Tuning a minibinder against Immunity protein 51

The target was Immunity protein 51 from Agromyces.

Target sequence: MAVFDESANDSTSYPPCVLHDARGESGQVFLAFSETAYTTLGALGYPTDGHAMRSFVIAAREHAGLDGEPDNIVYEAEFDQCFLIIDDLAAADTTASVISRAFDDPSTLERIASAATEHSR

Starting minibinder: RPSGLAIKIERALESDLLSEETREKGRDAIELVENAETEGELQNRLFYALPILQEMRKEIARGAQ

The predicted pose of the binder on its target:
Amino acid sequence: MAVFDESANDSTSYPPCVLHDARGESGQVFLAFSETAYTTLGALGYPTDGHAMRSFVIAAREHAGLDGEPDNIVYEAEFDQCFLIIDDLAAADTTASVISRAFDDPSTLERIASAATEHSR
Amino acid sequence: RPSGLAIKIERALESDLLSEETREKGRDAIELVENAETEGELQNRLFYALPILQEMRKEIARGAQ
């Protein structure tokens, strides 16, 4: 039950992201989002389910000039939340940093949320 | 309140293509997630359950060939 080791969780480096370093177990890094991430977007009128969060992350990566759906990231989206399954630490750090910086700037956050909701994107 | 990940694991357990070892992992993951008492505990257990769902899907895909 190595995944119960909370020392592998990082909820402080890139709020509101939560990173779980499972490289010692499965060779992967997991990324999730605190409830604050969902409620902050909800306050802007953006949907708070996991599918909507997947769309937001794709748009946030694209806003930063990155491929929204690269081969080394798998999105696992549910009705309640979204997880990212990531093959390497650098990609996990980059993604978490992009998201965290977006949440630090309300106008950037709103722009990305708008981009995530646009049909023609 | 049920978690979407736990529901996906429950649905995967409906398959005949899983080994008994993998089925037990899936059942254990559901129990852990459903019995979590705090937000931190739930998050940690969801990270535990996530690779189990991946493993279940790989077994199902392999057996369906």

All structures and outcomes here came from computing and comparing predicted complexes, and none was measured.

The first mutant, L5I, gave a large predicted loss against the starting design, which served as the reference. Leu5, in the binder's first helix, had only grazed the target's Glu76, Glu78 and Phe83, yet with isoleucine the binder could not be placed reliably. A side chain that branches next to the backbone may have suited the helix less well.

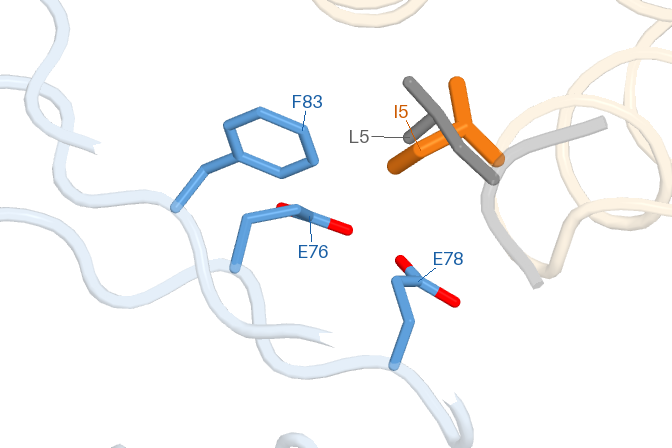
L5I beside target Glu76, Glu78 and Phe83, with the old side chain in gray, the new one in orange and target residues in blue. Here and below, any dashes link polar atoms that lie close in one sampled model; some don't hold up in repeat predictions, and the text doesn't count them.

G4I was predicted to be severely damaging. The backbone of binder Gly4 had formed a hydrogen bond with target Asp80, and the mutant had no dependable docking position. Glycine lets a helix approach another surface very closely, so there was probably no room for a side chain.

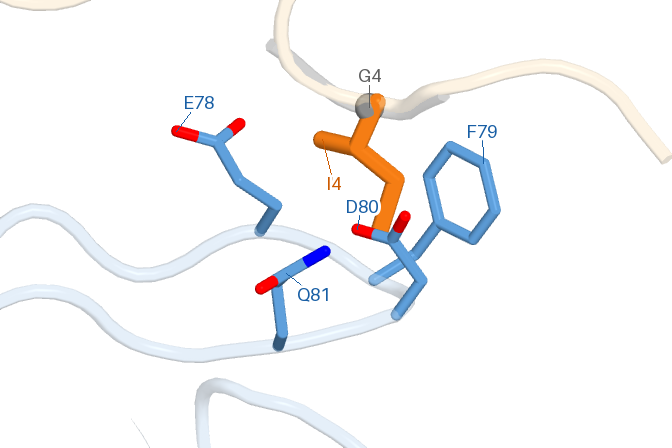
G4I laid onto the earlier design's pose, with target Glu78, Phe79, Asp80 and Gln81.

L50Q came out far behind in the prediction. Leu50, in the binder's third helix, had rested against Phe30, Glu76, Phe83 and Ile85 on the target's strands. Glutamine left the binding mode uncertain, plausibly because this largely nonpolar patch offered an amide little in return for giving up water.

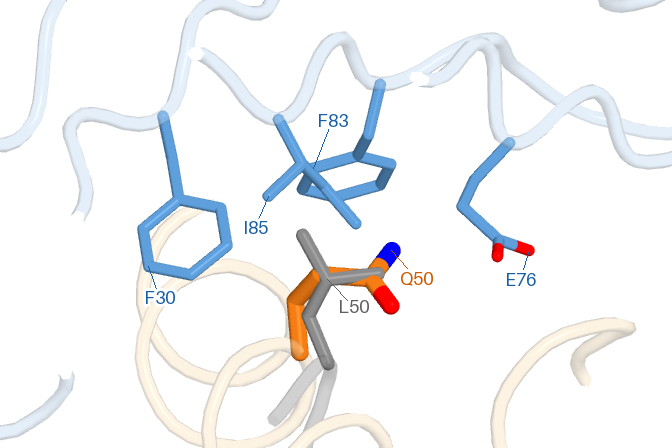
L50Q among target Phe30, Glu76, Phe83 and Ile85.

L32N/Q43E/N44F/Y48N was predicted to destabilize the complex greatly. The new asparagines gave up the contacts of binder Leu32 with target Phe4 and of binder Tyr48 with target Val3. Phe44 met target His20, replacing Asn44's hydrogen bond to target Asn9 and its contacts with Phe4 and Glu6, while Glu43 settled against target Val18. Letting go of the target's N-terminal segment may have mattered, but no single mutation could be blamed.

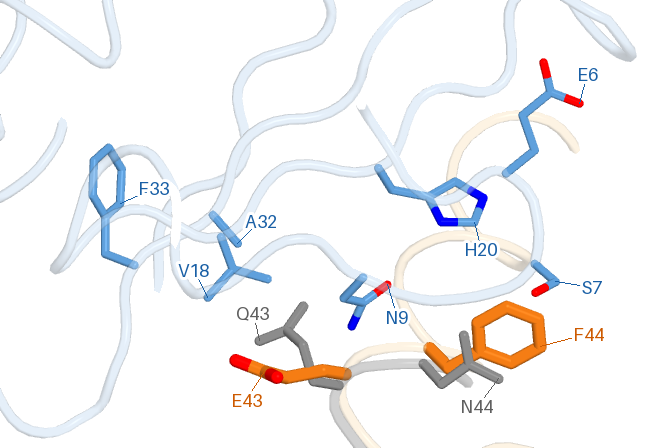
N44F and Q43E near target Glu6, Asn9, Val18, His20 and Ala32.

S3M/E39V/R45W/R57N brought a large predicted loss, with no trustworthy placement of the binder. In the reference, Ser3 had brushed target Phe79 and Asp80, Arg45 had leaned on target Phe4, and Arg57 had formed a salt bridge with target Glu76. Removing Glu39 from beside the similarly charged target Glu35 might have helped, but any such benefit was swamped.

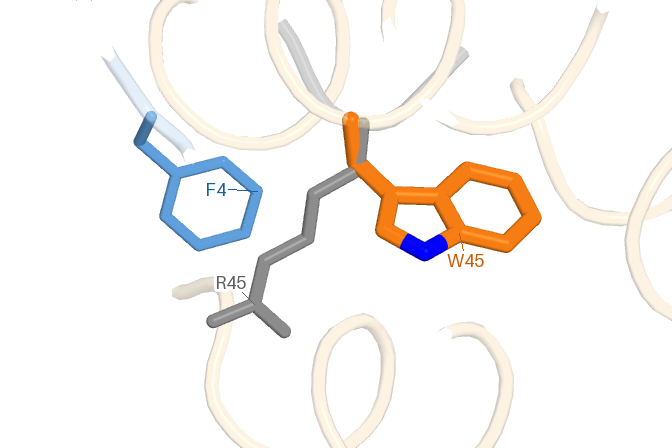
R45W next to target Phe4.

With G4N, the prediction was again a steep loss. As with isoleucine, the model could not settle where the binder sat. Since a polar and a nonpolar replacement had both failed, the likely issue was space where the binder's backbone met target Asp80.

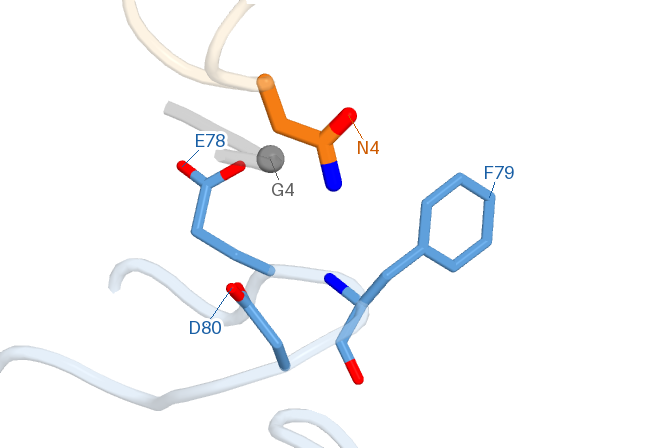
G4N beside target Glu78, Phe79 and Asp80.

R57Y was predicted to be advantageous and became the reference. The mutation traded the third helix's salt bridge to target Glu76 for a glancing tyrosine contact. Meanwhile, binder Gln54 gained a hydrogen bond to that glutamate, and binder Leu5 came to rest on target Phe83. The benefit may have come from these adjustments, since the tyrosine itself touched so little.

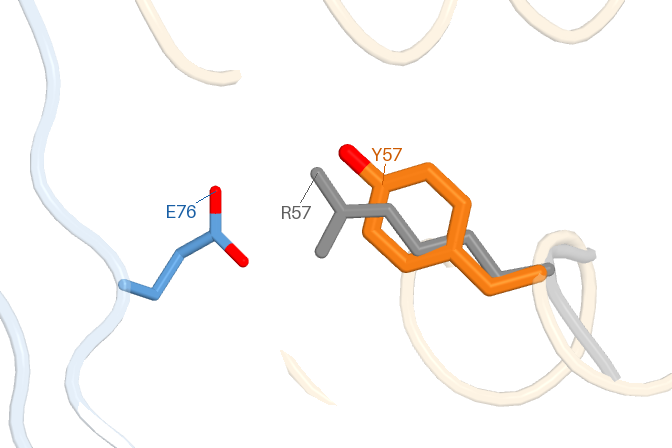
R57Y next to target Glu76.

G4N/I7W/K8H/F47V fell far behind the new reference in the prediction and could not be docked with confidence. Binder Ile7 had lain against target Phe79, Lys8 had paired with target Glu76 and Glu78, and Phe47 had nestled among target Asn9, Val18, His20, Phe30 and Ala32. Valine would probably underfill that site, although G4N alone had already been enough for a large loss.

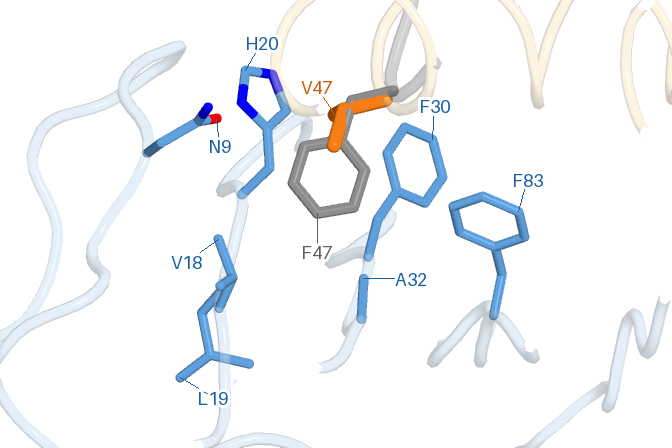
F47V laid onto the earlier design's pose, with target Asn9, Val18, His20, Phe30 and Ala32.

For L46M, the predicted loss was large. Leu46, in the binder's third helix, had touched target Phe83. Methionine kept that contact and reached target Gln81 as well, while binder Arg45 picked up target Phe4. These contacts did not explain the result.

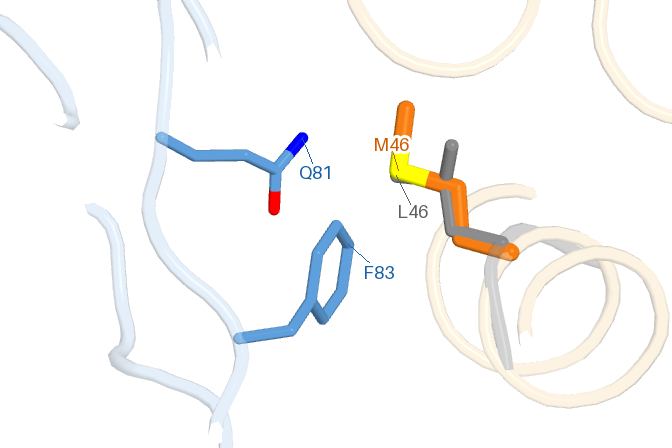
L46M beside target Gln81 and Phe83.

P51Y was predicted to stabilize the complex and joined R57Y in the reference. Binder Pro51 had contacted only target Phe30, whereas tyrosine also reached target Phe4, Glu25 and Ser26. The ring probably covered surface that proline had left open, including a neighboring aromatic side chain. Replacing proline also restored a backbone NH, which may have steadied the third helix.

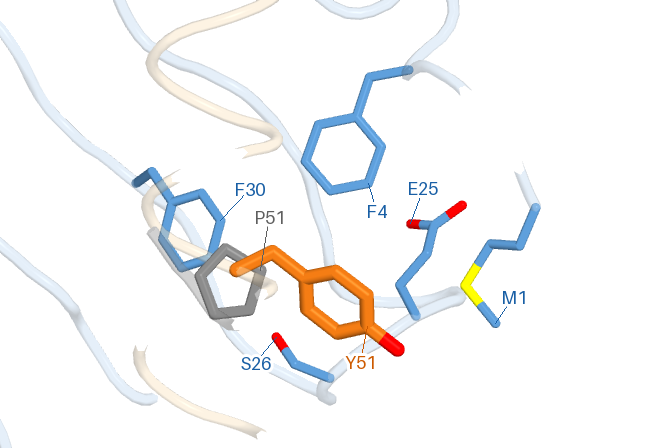
P51Y among target Met1, Phe4, Glu25, Ser26 and Phe30.

K8H on its own came out behind in the prediction. Binder Lys8 had made salt bridges to target Glu76 and Glu78 and a hydrogen bond to the backbone of target Ala77. Histidine held on to Glu78 alone, through a hydrogen bond and close contact. Shorter and mostly uncharged, it was presumably a poorer partner for this acidic stretch.

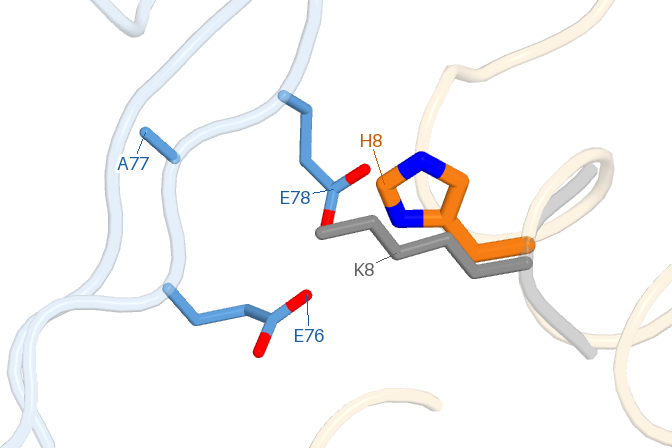
K8H beside target Glu76, Ala77 and Glu78.

Q43M was predicted to be tolerated, with no real change, and the reference stayed as it was. Binder Gln43 had only skimmed the target, while methionine lay against target Val18 and Ala32. Elsewhere, binder Glu39 gained a hydrogen bond to the target's backbone at Glu35 and binder Lys8 lost its bond at Ala77, so small effects may have canceled.

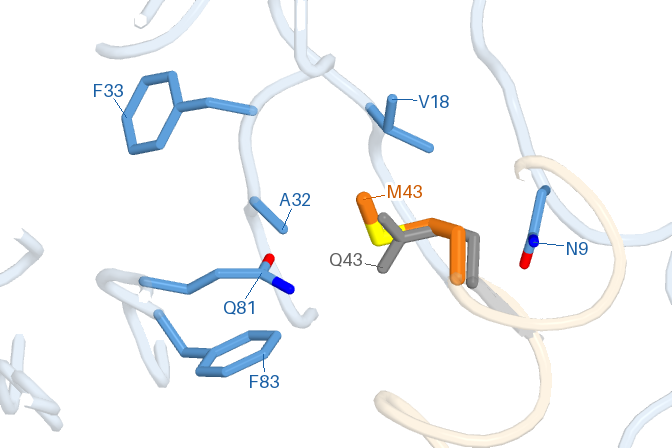
Q43M near target Asn9, Val18, Ala32, Phe33 and Phe83.

Q43Y/F47M/L50Q/Y57R proved highly damaging in the prediction, leaving the binder's position unresolved. It changed two lightly engaged binder residues along with Phe47 and Leu50, which both lay on the nonpolar surface around target Phe30. L50Q had already failed alone, so little could be learned about the other mutations.

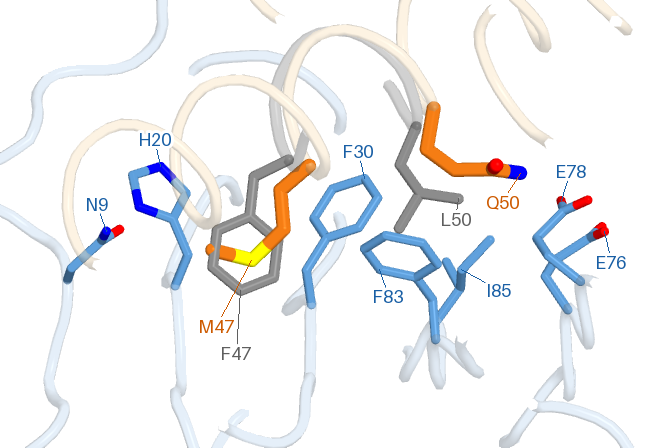
F47M and L50Q with target His20, Phe30, Glu76, Phe83 and Ile85.

P2H/Q43M/L46K/Y57R delivered a predicted gain, and all four mutations entered the reference. Binder His2 sat against target Phe79, which proline had hardly reached, and Met43 again met target Val18 and Ala32. Lys46 kept leucine's contact with target Phe83 and added a salt bridge to target Asp80, while the restored Arg57 paired with target Glu76. Binder Phe47 also gained target Phe83, and Gln54 a hydrogen bond to target Gln28.

Lysine's nonpolar stem and charged tip seemed well matched to a site between an aromatic ring and an acid, offering a pairing that methionine could not. Still, only Q43M had been tried alone on the same reference, to no effect, so the credit belonged to the combination.

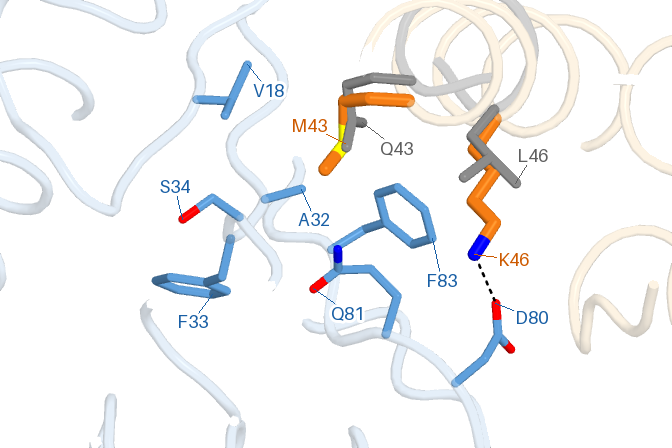
Q43M and L46K with target Val18, Ala32, Asp80 and Phe83.

I7T/L32Q/E39P/F47W was predicted to destabilize the complex. Binder Thr7 lost hold of target Phe79, Gln32 touched target Met1 in place of Val3, and Pro39 gave up the hydrogen bond to target Glu35. Trp47 kept most of phenylalanine's neighbors and hydrogen-bonded to target Asn9, but binder Leu5 and Lys8 both parted from target Glu78. A loosened first helix may have been the cost, though the responsible mutation was unclear.

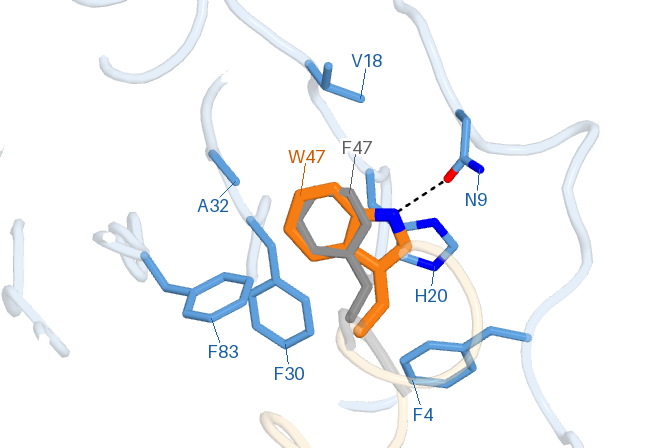
F47W among target Phe4, Asn9, Val18, His20, Phe30, Ala32 and Phe83.

H2M came out level in the prediction and was not kept. Methionine only brushed target Phe79, where binder His2 had made firm contact. That contact was therefore probably dispensable, suggesting that the earlier combined gain had not depended on a histidine here.

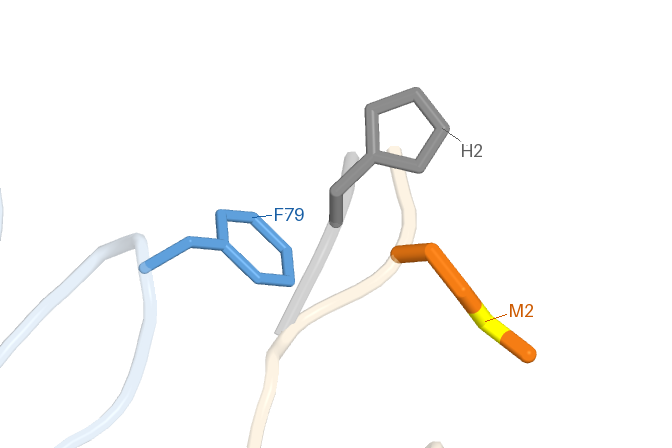
H2M next to target Phe79.

Y51N led to a predicted loss. Binder Asn51 still touched target Phe4 and Phe30 but fell short of Glu25 and Ser26, and binder Ile7 slipped off target Phe79. Because asparagine also has a backbone NH, tyrosine's advantage probably owed something to its ring and reach, beyond the removal of proline.

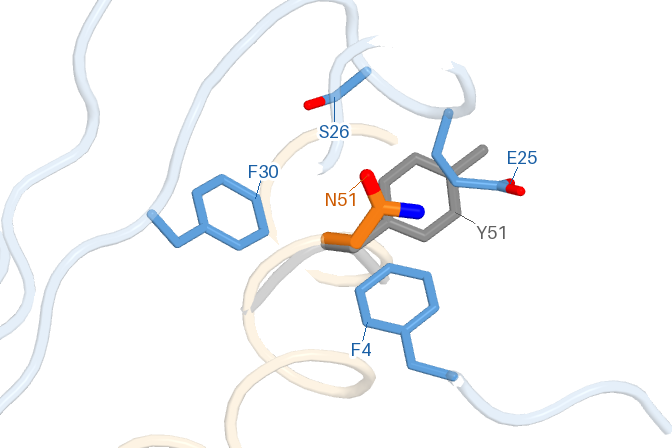
Y51N among target Phe4, Glu25, Ser26 and Phe30.

L50E was predicted to be strongly destabilizing. The glutamate kept leucine's neighbors, target Phe30, Glu76, Phe83 and Ile85, but placed a negative charge among nonpolar groups and close to another acid. Together with L50Q, this suggested that the site disfavored polar side chains, with repulsion from Glu76 a possible extra penalty.

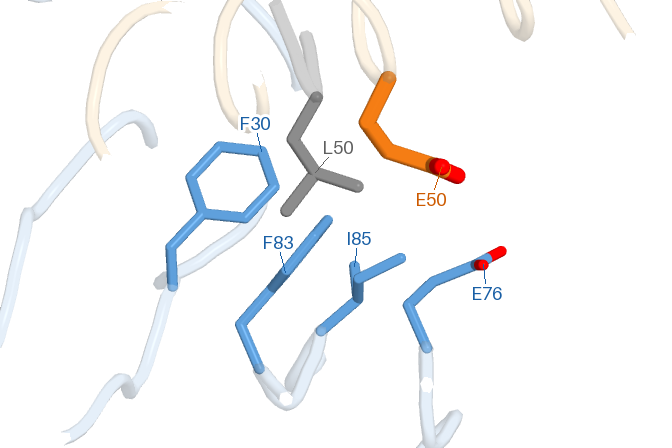
L50E among target Phe30, Glu76, Phe83 and Ile85.

N44I was tolerated in the prediction, with neither gain nor loss, and was not adopted. Binder Asn44's hydrogen bond to the backbone of target Phe4 disappeared, while isoleucine stayed against Phe4 and Glu6 and added target Asp5 and His20. The wider contact may have offset both the missing bond and the contacts that binder Ile7 and Gln54 lost with target Phe79 and Phe30.

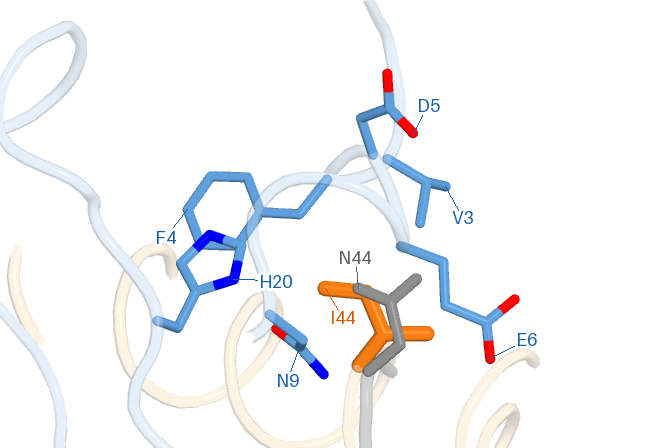
N44I near target Phe4, Asp5, Glu6 and His20.

The best design overall carried P2H/Q43M/L46K/P51Y, with position 57 back at its original arginine. It came out far ahead of the starting design in the prediction, and its interface was modeled with confidence.

Final sequence: RHSGLAIKIERALESDLLSEETREKGRDAIELVENAETEGELMNRKFYALYILQEMRKEIARGAQ

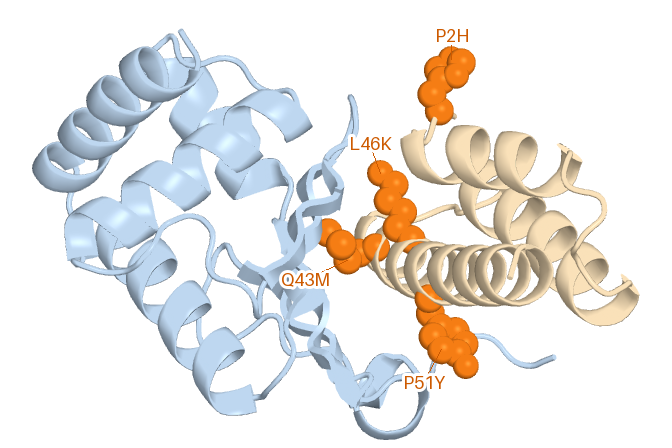
The whole final complex, with the target in pale blue, the binder in pale orange and side chains that differ from the start as orange spheres.

For this target, the predictions favored a binder helix that laid large nonpolar and aromatic side chains across the strands. Binder Leu50 covered target Phe30, Phe83 and Ile85, Phe47 occupied the site around target Val18, His20 and Ala32, and Tyr51 reached from target Phe30 to Phe4, Glu25 and Ser26. Single mutations supported the choices at positions 50 and 51, whereas Phe47 was only ever changed alongside other residues.

Around that core, the favored design met the target's acidic Glu76, Glu78 and Asp80 with Lys8, Lys46 and Arg57. The case for a positive charge was clearest at position 8, while tyrosine had once outdone arginine at 57. Binder positions 2, 43 and 44 allowed some variety. The predictions argued for keeping Gly4 and Leu5, and for avoiding a polar or acidic residue at 50, methionine at 46, histidine at 8 and a small side chain at 51.